# Holding a Surface That Is Both Greasy and Acidic

How does a small protein grip a surface that offers oily patches and negative charges side by side? Oily patches favor side chains that shed water, while acidic ones favor positive charge or hydrogen bonds. A binder has to satisfy both at close quarters.

The target is a DUF2314 domain-containing protein from Massilia, and the binder is a 72-residue minibinder built largely from helices. Every structure and every outcome here is computed, not measured.

Target sequence: MRFPKIDVDYWTLVSGEDRHRSSPETFWIPPFEERQALQPGDAAKLIFEIESEDEFGEISRDCERMWVVVSEVRPLYFIGRVTNMPVGCNDSSFYLTEDAEVPFLPEHVIDIDRPPKEFLDALFSESPKKLWPR

Starting binder sequence: RDERYRVSLAILRYLREKYPDDFDELAEAFFSHAREVREEDGEEDEDDDEDLLLALTAAQAVRAMRWLWALR

The two are predicted to dock like this:
Amino acid sequence: MRFPKIDVDYWTLVSGEDRHRSSPETFWIPPFEERQALQPGDAAKLIFEIESEDEFGEISRDCERMWVVVSEVRPLYFIGRVTNMPVGCNDSSFYLTEDAEVPFLPEHVIDIDRPPKEFLDALFSESPKKLWPR
Amino acid sequence: RDERYRVSLAILRYLREKYPDDFDELAEAFFSHAREVREEDGEEDEDDDEDLLLALTAAQAVRAMRWLWALR
């Protein structure tokens, strides 16, 4: 199992731990114990760095915060399903679509939530739209 | 009957319990997104939020919740 790399996948995850370490008074993250203890059905907010190309061929990389819902807990990583399309993305061939699988680590988690059971049942009644290879 | 809007009610209860100080704002945002979801599905607008709640399908409620998270 590999993690996303911006030069291969055109997106990657940003370390929330690094962001907190750089700006501890203004960028807060949940305690490590909570970030490490995620279970299926928990939601985690992640920072995505996404590469895009404008109409003139100019390449840019921008960060976007999106929620994922944990679907699998593995010994060395989590799998979550991203809840939204990235802003401005109309290309259905881009991997990051809603319900795409995302591998992540406790270091990537910047916020935690637990949605209602009924929402989770509806969400998980369908297969992921993009599968991350294990 | 409960099955039709069970997800919508669960979402509103979740918002009230989790974010009691912000509930009115978050509920308004949920209904606003729900109207957009229904418009995308070609459904008629419901004037009253209670009528909207009864009209939402589980899939529409899930999509509105996803949009609410995009704002948070």

On the target, Phe119, Pro115, Pro116 and Trp67 supply the greasy character, and Asp113, Glu98, Glu118 and Glu126 supply the acid. The binder meets them mainly with helix 1 and helix 4. Each trial edits the running best, which at first is the starting binder.

## Helix 1 at Asp113, Helix 4 at Phe119

Would you be able to tell me whether Tyr14→Trp, Ala59→Gln and Arg66→Gly, made together, damage the interface between this binder and the target? No, they likely benefit binding, and by a large margin, so all three are carried forward. On helix 1, Tyr14 hydrogen-bonds to the target's Asp113 and touches Pro116. Trp14 gives up that bond but spreads over Asp113, Arg114, Pro115 and Pro116, and its side chain bonds to the backbone of Arg114. On helix 4, Gln59 gains a bond to the backbone of Ala122 and contact with Glu126, where Ala59 had nothing steady. Arg66 loses its bonds at Thr83 and Asn84 and its salt bridge with Asp99. Wider aromatic contact may help, but the trial cannot divide the credit.

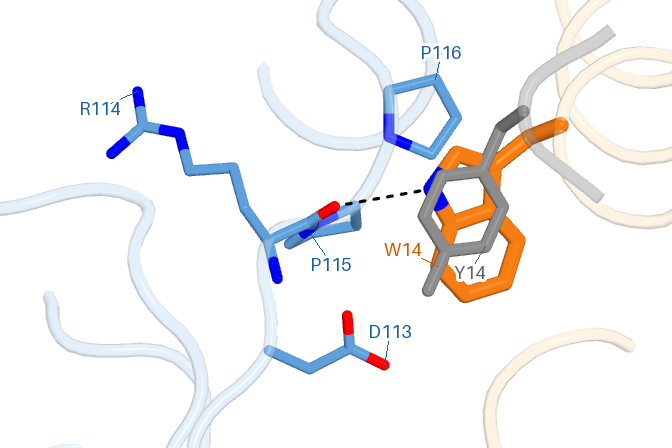
Close-up of Tyr14→Trp with the target's Asp113, Arg114, Pro115 and Pro116; the old side chain is gray, the new one orange and the target's residues blue. These views use one predicted model apiece and draw its polar contacts as dashes; the text counts only contacts that most of the models share.

Could Ala10→Ser, Lys18→Ile and Met65→Val give the binder a tighter hold on the target? No, a much looser hold is predicted, and the running best stays. Ser10 still touches Glu118, and Val65 still touches Phe119. The clear loss is at position 18 on helix 1, where Lys18 forms a salt bridge with the target's Asp113 and Ile18 finds no steady partner. Losing that charge pairing probably matters, though three edits arrive together.

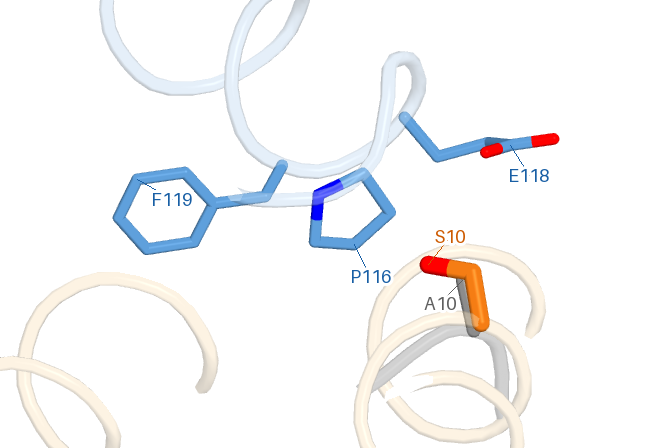
Close-up of Ala10→Ser with the target's Pro116, Glu118 and Phe119.

Could you give me your best estimate of whether Ala58→Glu strengthens, weakens or preserves binding to the target? Preserves it, by this estimate, and the running best is left unchanged. Position 58 lies on helix 4 at the margin of the interface. Both Ala58 and Glu58 make only marginal contact with the target's Ala122, so there is little here for the new charge to improve or spoil.

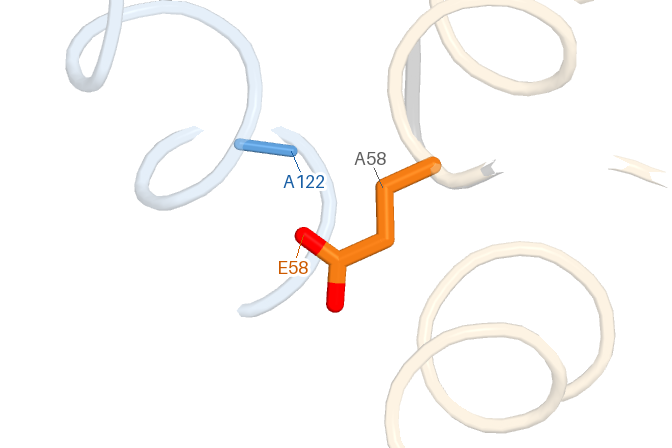
Close-up of Ala58→Glu with the target's Ala122.

How would you describe the impact of Lys18→Ile, made alone, on binding? Negative, most likely, and the edit is dropped. The salt bridge to Asp113 disappears, and Ile18 has no steady contact to replace it. Two neighbors also lose contacts: the binder's Arg63 with Glu98, and its Trp69 with Asp113. An oily side chain cannot answer an acidic one as lysine does, which is the likely reason. The predicted loss is smaller than when Ser10 and Val65 came along too.

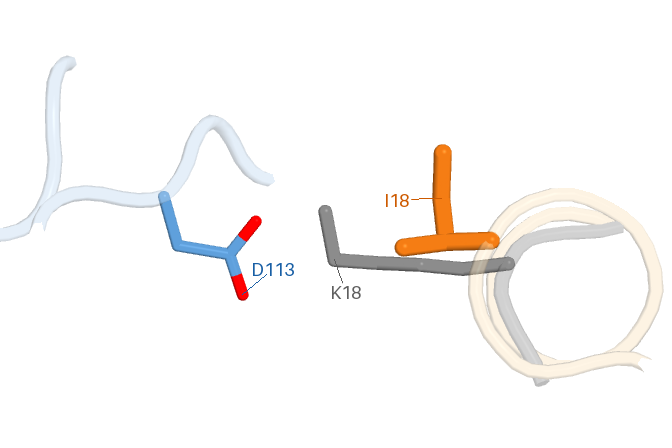
Close-up of Lys18→Ile with the target's Asp113.

## The Thr83 Loop and the Glu126 End

Is binding to the target enhanced by the Gly66→Thr variant? No, it is predicted to be diminished, and Gly66 remains. This is instructive, because Thr66 gains contacts: its side chain bonds to the backbone of the target's Thr83 and rests against Thr83 and Phe119, which Gly66 hardly reaches. Meanwhile the binder's Arg63 loses contact with Glu98, and its Trp67 loses Met85. The added bulk may disturb these neighbors on helix 4.

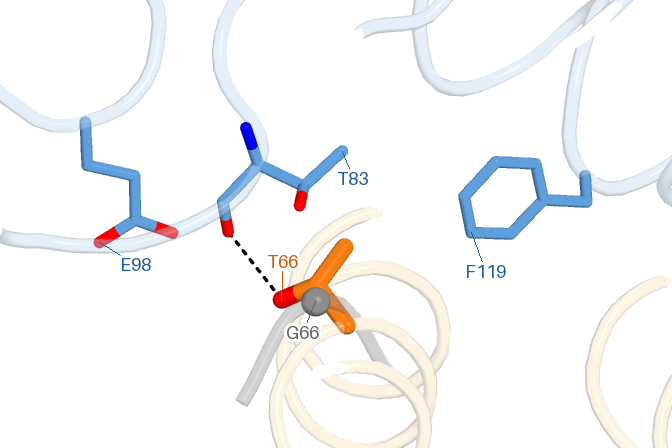
Close-up of Gly66→Thr with the target's Thr83, Glu98 and Phe119.

Would you be able to tell me whether Arg6→Lys with Gln59→Glu damages the interface between this binder and the target? Yes, binding likely suffers, and neither edit is kept. On helix 1, Lys6 keeps both the positive charge and the contact with Glu118. On helix 4, Glu59 loses Gln59's bond to the backbone of Ala122 and its contact with Glu126. Repulsion between two negative side chains is a plausible cause, though the pair was not tested apart.

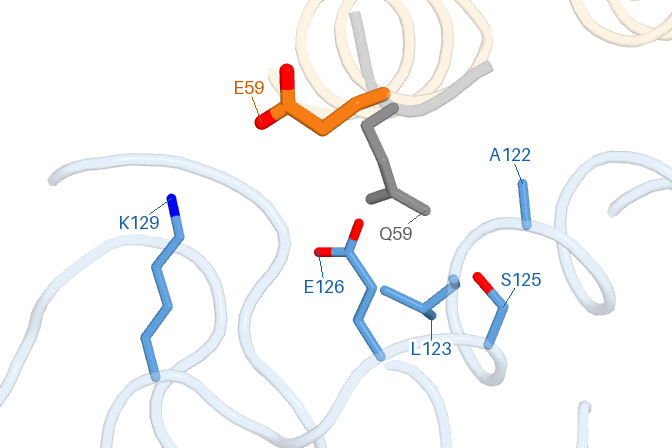
Close-up of Gln59→Glu with the target's Ala122, Leu123, Ser125, Glu126 and Lys129.

## The Phenylalanine and Proline Patch

Could Trp14→Tyr, Met65→Phe and Trp69→Met give the binder a tighter hold on the target? No, a looser hold is predicted, and the running best stands. Tyr14 regains a hydrogen bond to Asp113 but loses Arg114 and Pro115. Phe65 adds Pro116 to its contact with Phe119. Met69 keeps its backbone bond to the target's Trp67 but gives up most of the broad surface that Trp69 covers. Lost aromatic contact may contribute, yet no single edit can be blamed.

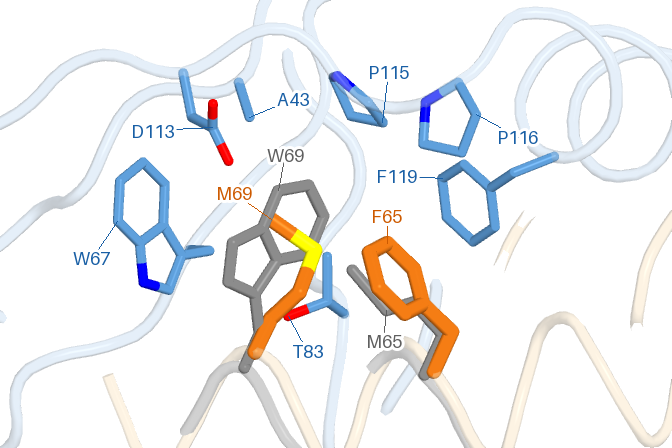
Close-up of Trp69→Met and Met65→Phe with the target's Ala43, Trp67, Thr83, Asp113, Pro115, Pro116 and Phe119.

Could you give me your best estimate of whether Ala10→Val, Arg63→Asn and Met65→Ile strengthen, weaken or preserve binding to the target? Weaken it, by this estimate, and severely, so none is adopted. The prediction does not settle on a reliable placement of the binder, leaving no new contacts to compare. Before the edits, Ala10 sits against Glu118, Arg63 forms a salt bridge with Glu98, and Met65 meets Phe119. Asn63 cannot supply Arg63's charge, which may be part of the trouble.

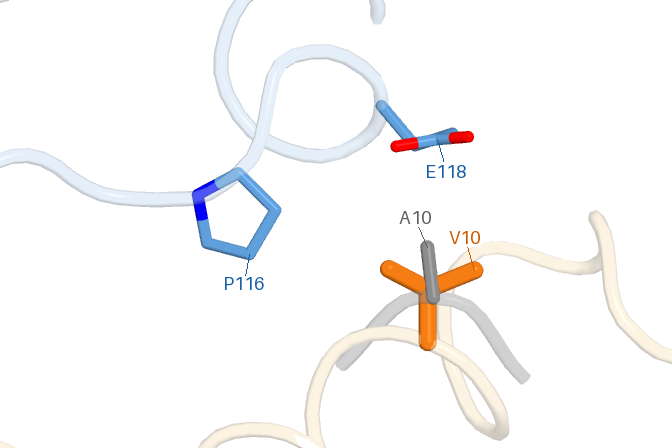
Close-up of Ala10→Val with the target's Pro116 and Glu118.

How would you describe the impact of Ala10→His, Lys18→Val and Met65→Phe on binding? Strongly negative, most likely, and the running best is retained. Again the predicted placement is too uncertain to read contacts from. One strand of the explanation is familiar: Val18, like Ile18, has no charge with which to pair Asp113. What His10 and Phe65 contribute remains unknown.

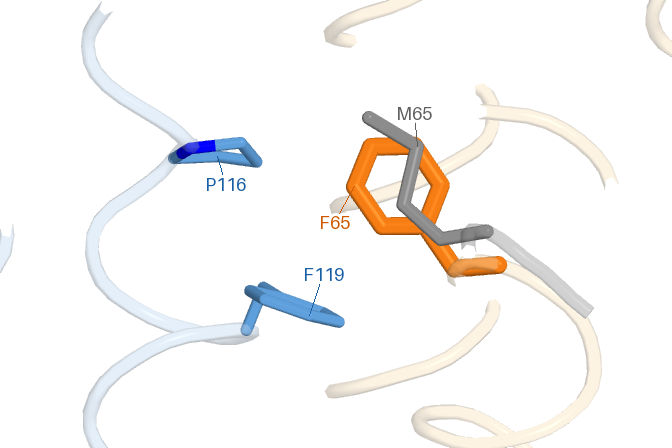
Close-up of Met65→Phe with the target's Pro116 and Phe119.

## The Binder's Tail beside Lys45

Is binding to the target enhanced by the Asp45→Pro and Arg72→Leu variant? Yes, it is predicted to be enhanced, and both edits join the running best. The contacts do not explain why. The binder's residue 45, in a loop, has no steady target contact before or after. At the tail, Arg72's backbone bonds to the target's Lys45, whereas Leu72 only grazes it. Elsewhere, Met65 gains Pro115 while Val62 loses Leu123.

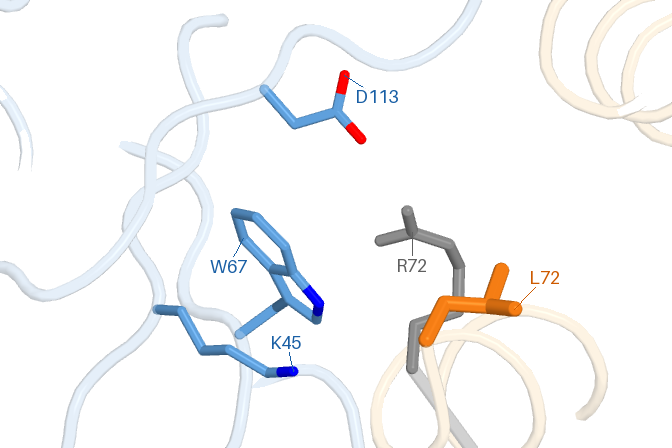
Close-up of Arg72→Leu with the target's Lys45, Trp67 and Asp113.

## Around Phe119 and Ala122

Would you be able to tell me whether Val62→Phe with Arg63→Tyr damages the interface between this binder and the target? Yes, binding likely suffers badly, and the edits are set aside. Phe62 touches more of the target, adding Thr83 and Leu123 to Phe119. Tyr63 still touches Glu98 and bonds to Lys129, but the salt bridge to Glu98 is gone. Nearby, Gln59 loses both its contacts and Met65 loses Pro115. The lost charge pairing may weigh more than the added aromatic surface.

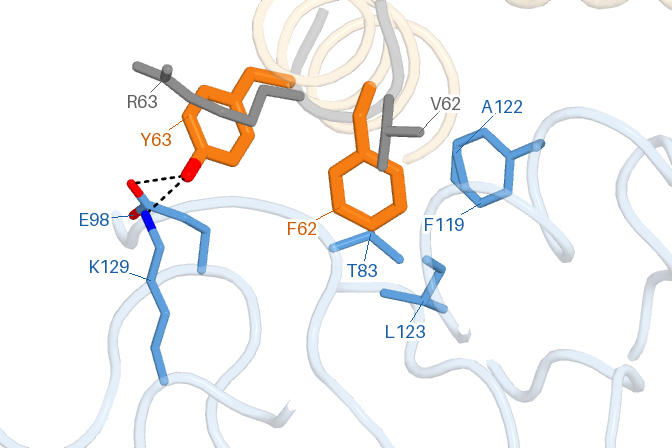
Close-up of Val62→Phe and Arg63→Tyr with the target's Thr83, Glu98, Phe119, Ala122, Leu123 and Lys129.

Could Ile11→Leu give the binder a tighter hold on the target? No, a much looser hold is predicted, and Ile11 stays. On helix 1, Ile11 meets Phe119, and Leu11 meets both Phe119 and Pro116. Leu72's backbone even regains its bond to Lys45, while Met65 loses Pro115. That one loss hardly accounts for so large a drop, so the contacts leave this result mostly unexplained.

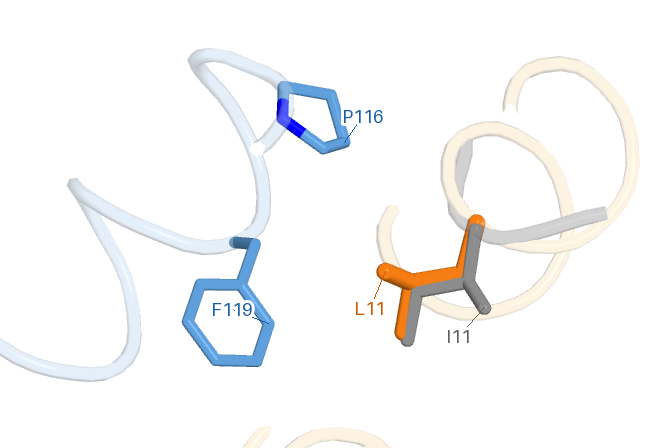
Close-up of Ile11→Leu with the target's Pro116 and Phe119.

Could you give me your best estimate of whether Arg6→Gln, Ala58→Met and Met65→Asn strengthen, weaken or preserve binding to the target? Weaken it, by this estimate, and by a wide margin, so the running best is untouched. Gln6 lies as loosely near Glu118 as Arg6 does here, and Met58 gains Ala122. Asn65 keeps Phe119 but loses Pro115, while Gln59 again loses its contacts. A polar side chain suits this greasy patch poorly, a likely but unisolated cause.

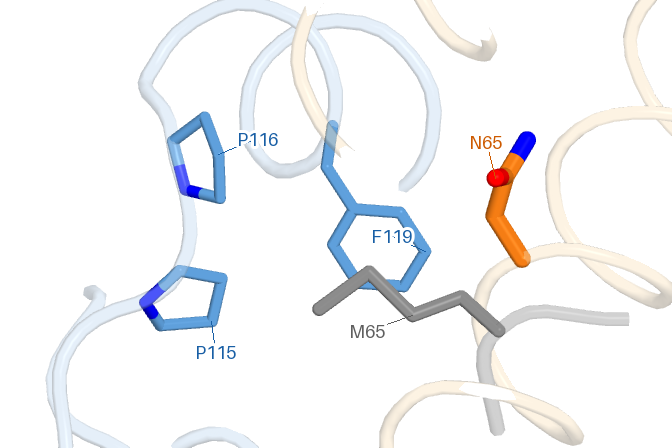
Close-up of Met65→Asn with the target's Pro115, Pro116 and Phe119.

## The Strands at Trp67

How would you describe the impact of Trp69→Met, now made alone, on binding? Positive, most likely, and Met69 enters the running best. It touches less than Trp69 did: Ala43, Val69, Asp113, Pro115 and Phe119 drop away, leaving Trp67, Thr83 and the backbone bond to Trp67. In return, the binder's Tyr19 bonds to Asp113, and Val62 reaches Ala122 and Leu123. A slimmer oily side chain may let these neighbors settle better. The same edit sat in a losing trio earlier, but with other partners and on a different running best.

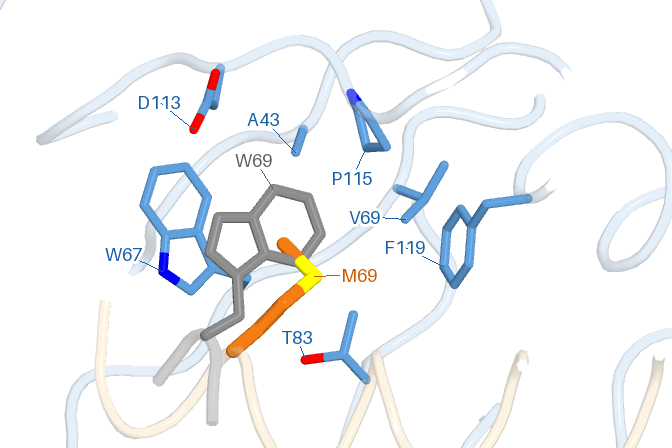
Close-up of Trp69→Met with the target's Ala43, Trp67, Val69, Thr83, Asp113, Pro115 and Phe119.

Is binding to the target enhanced by the Met69→Gln variant? No, it is predicted to be greatly diminished, and Met69 stays. Gln69 keeps the backbone bond and the contact with Trp67 but loses Thr83. Tyr19's bond to Asp113 also goes, as do Met65's contacts with Pro115 and Pro116. Gln69 is similar in length to methionine but polar, so poor compatibility with oily surroundings is the likely problem.

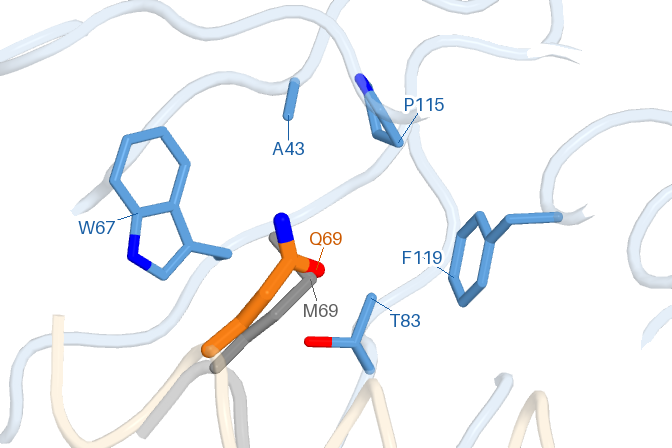
Close-up of Met69→Gln with the target's Ala43, Trp67, Thr83, Pro115 and Phe119.

Would you be able to tell me whether Trp14→Tyr with Met69→Gln damages the interface between this binder and the target? Yes, binding likely suffers greatly, and both edits are discarded. Tyr14 bonds to Asp113 but loses Arg114 and Pro115. Gln69 now bonds to Thr83, yet its backbone bond to Trp67 is lost. Since Gln69 alone already brings a large predicted drop, Tyr14's share stays unclear.

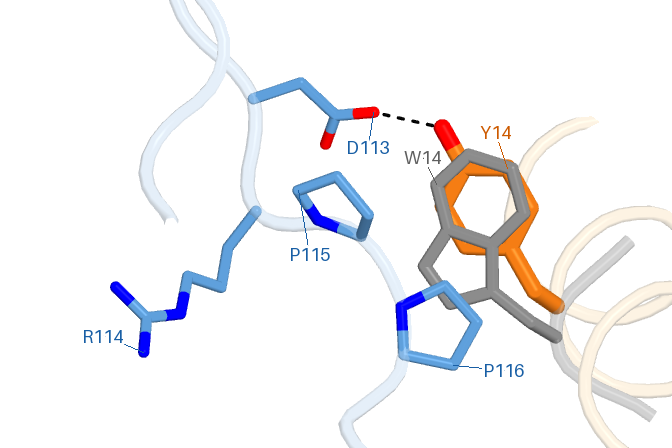
Close-up of Trp14→Tyr with the target's Asp113, Arg114, Pro115 and Pro116.

## The Tail and the Thr83 Loop Again

Could Leu72→Tyr give the binder a tighter hold on the target? No, a far looser hold is predicted, and Leu72 remains. Tyr72 keeps the backbone bond to the target's Lys45, so the direct contact looks unchanged. The visible loss is elsewhere, in Arg63's salt bridge with Glu98. How the tail would cause that is not evident from the contacts.

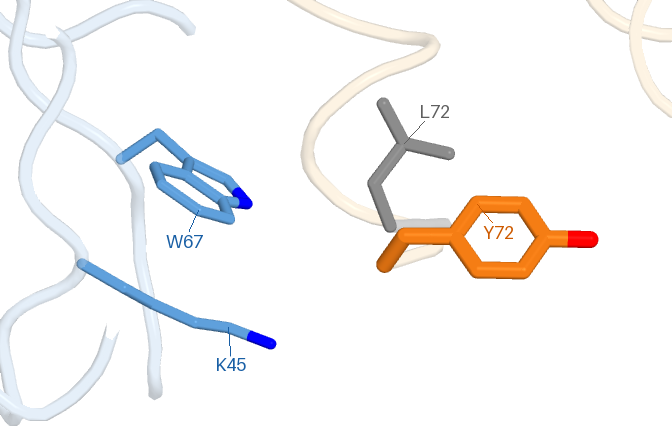
Close-up of Leu72→Tyr with the target's Lys45 and Trp67.

Could you give me your best estimate of whether Val62→Phe with Gly66→Gln strengthens, weakens or preserves binding to the target? Weakens it, by this estimate, and heavily, so the running best holds. Phe62 touches the same Phe119, Ala122 and Leu123 as Val62, and Gln66 gains Thr83 and Phe119. Across the interface, however, Arg6 and Val7 lose Glu118, and Trp14 loses Asp113. Extra bulk on helix 4 may shift helix 1 away from its contacts, though the two edits are not separated.

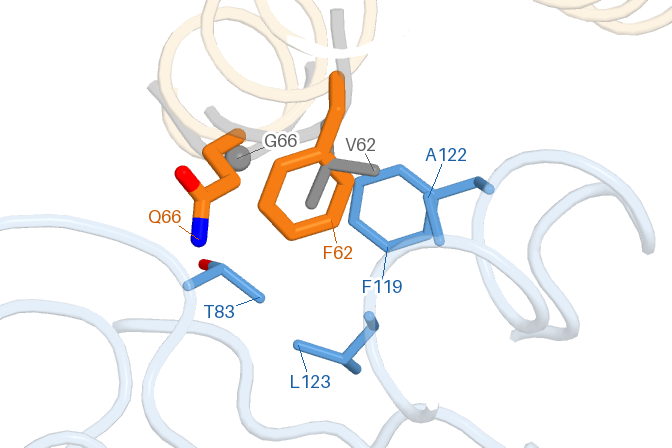
Close-up of Val62→Phe and Gly66→Gln with the target's Thr83, Phe119, Ala122 and Leu123.

The overall best is therefore the design that took in Trp69→Met, predicted to be far better than the start. It also carries Tyr14→Trp, Asp45→Pro, Ala59→Gln, Arg66→Gly and Arg72→Leu.

Final binder sequence: RDERYRVSLAILRWLREKYPDDFDELAEAFFSHAREVREEDGEEPEDDDEDLLLALTAQQAVRAMGWLMALL

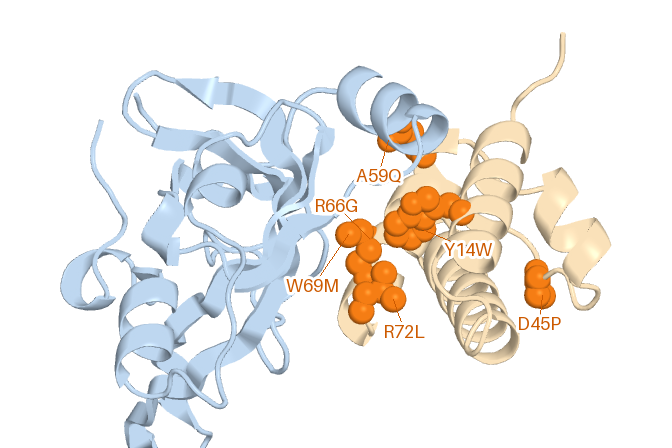
The whole final complex, with the target pale blue, the binder pale orange and the side chains that differ from the start shown as orange spheres.

## What This Target Wants from a Binder

The predictions favor matching charge to the acidic spots. Lysine at position 18 faces Asp113, and replacing it with isoleucine alone is predicted to hurt. Arginine at 63 pairs with Glu98; both edits there fared badly, though always in company. Glutamine at 59 suits the Ala122 backbone and Glu126, while glutamate looks like a poor choice, again tested only alongside another edit.

Around Phe119 and the prolines, the predictions favor oily side chains of the right shape. Tryptophan at 14 and methionine at 65 belong to the best design, but their alternatives were never tested alone. Isoleucine at 11 is clearly preferred to leucine, for reasons the contacts do not show. Methionine at 69 is favored over both tryptophan and glutamine, so neither maximum size nor polarity is the answer there.

Restraint matters too. Glycine at 66 is predicted to beat threonine even though threonine touches more, and leucine at 72 beats tyrosine. Small alanine at 10 was never improved upon, though its replacements always came with other edits. Position 58 tolerates glutamate with little change. The broad lesson is to avoid uncharged side chains opposite Asp113, polar ones at position 69, and extra bulk at position 66, and not to take a longer list of contacts as proof of a better predicted interface.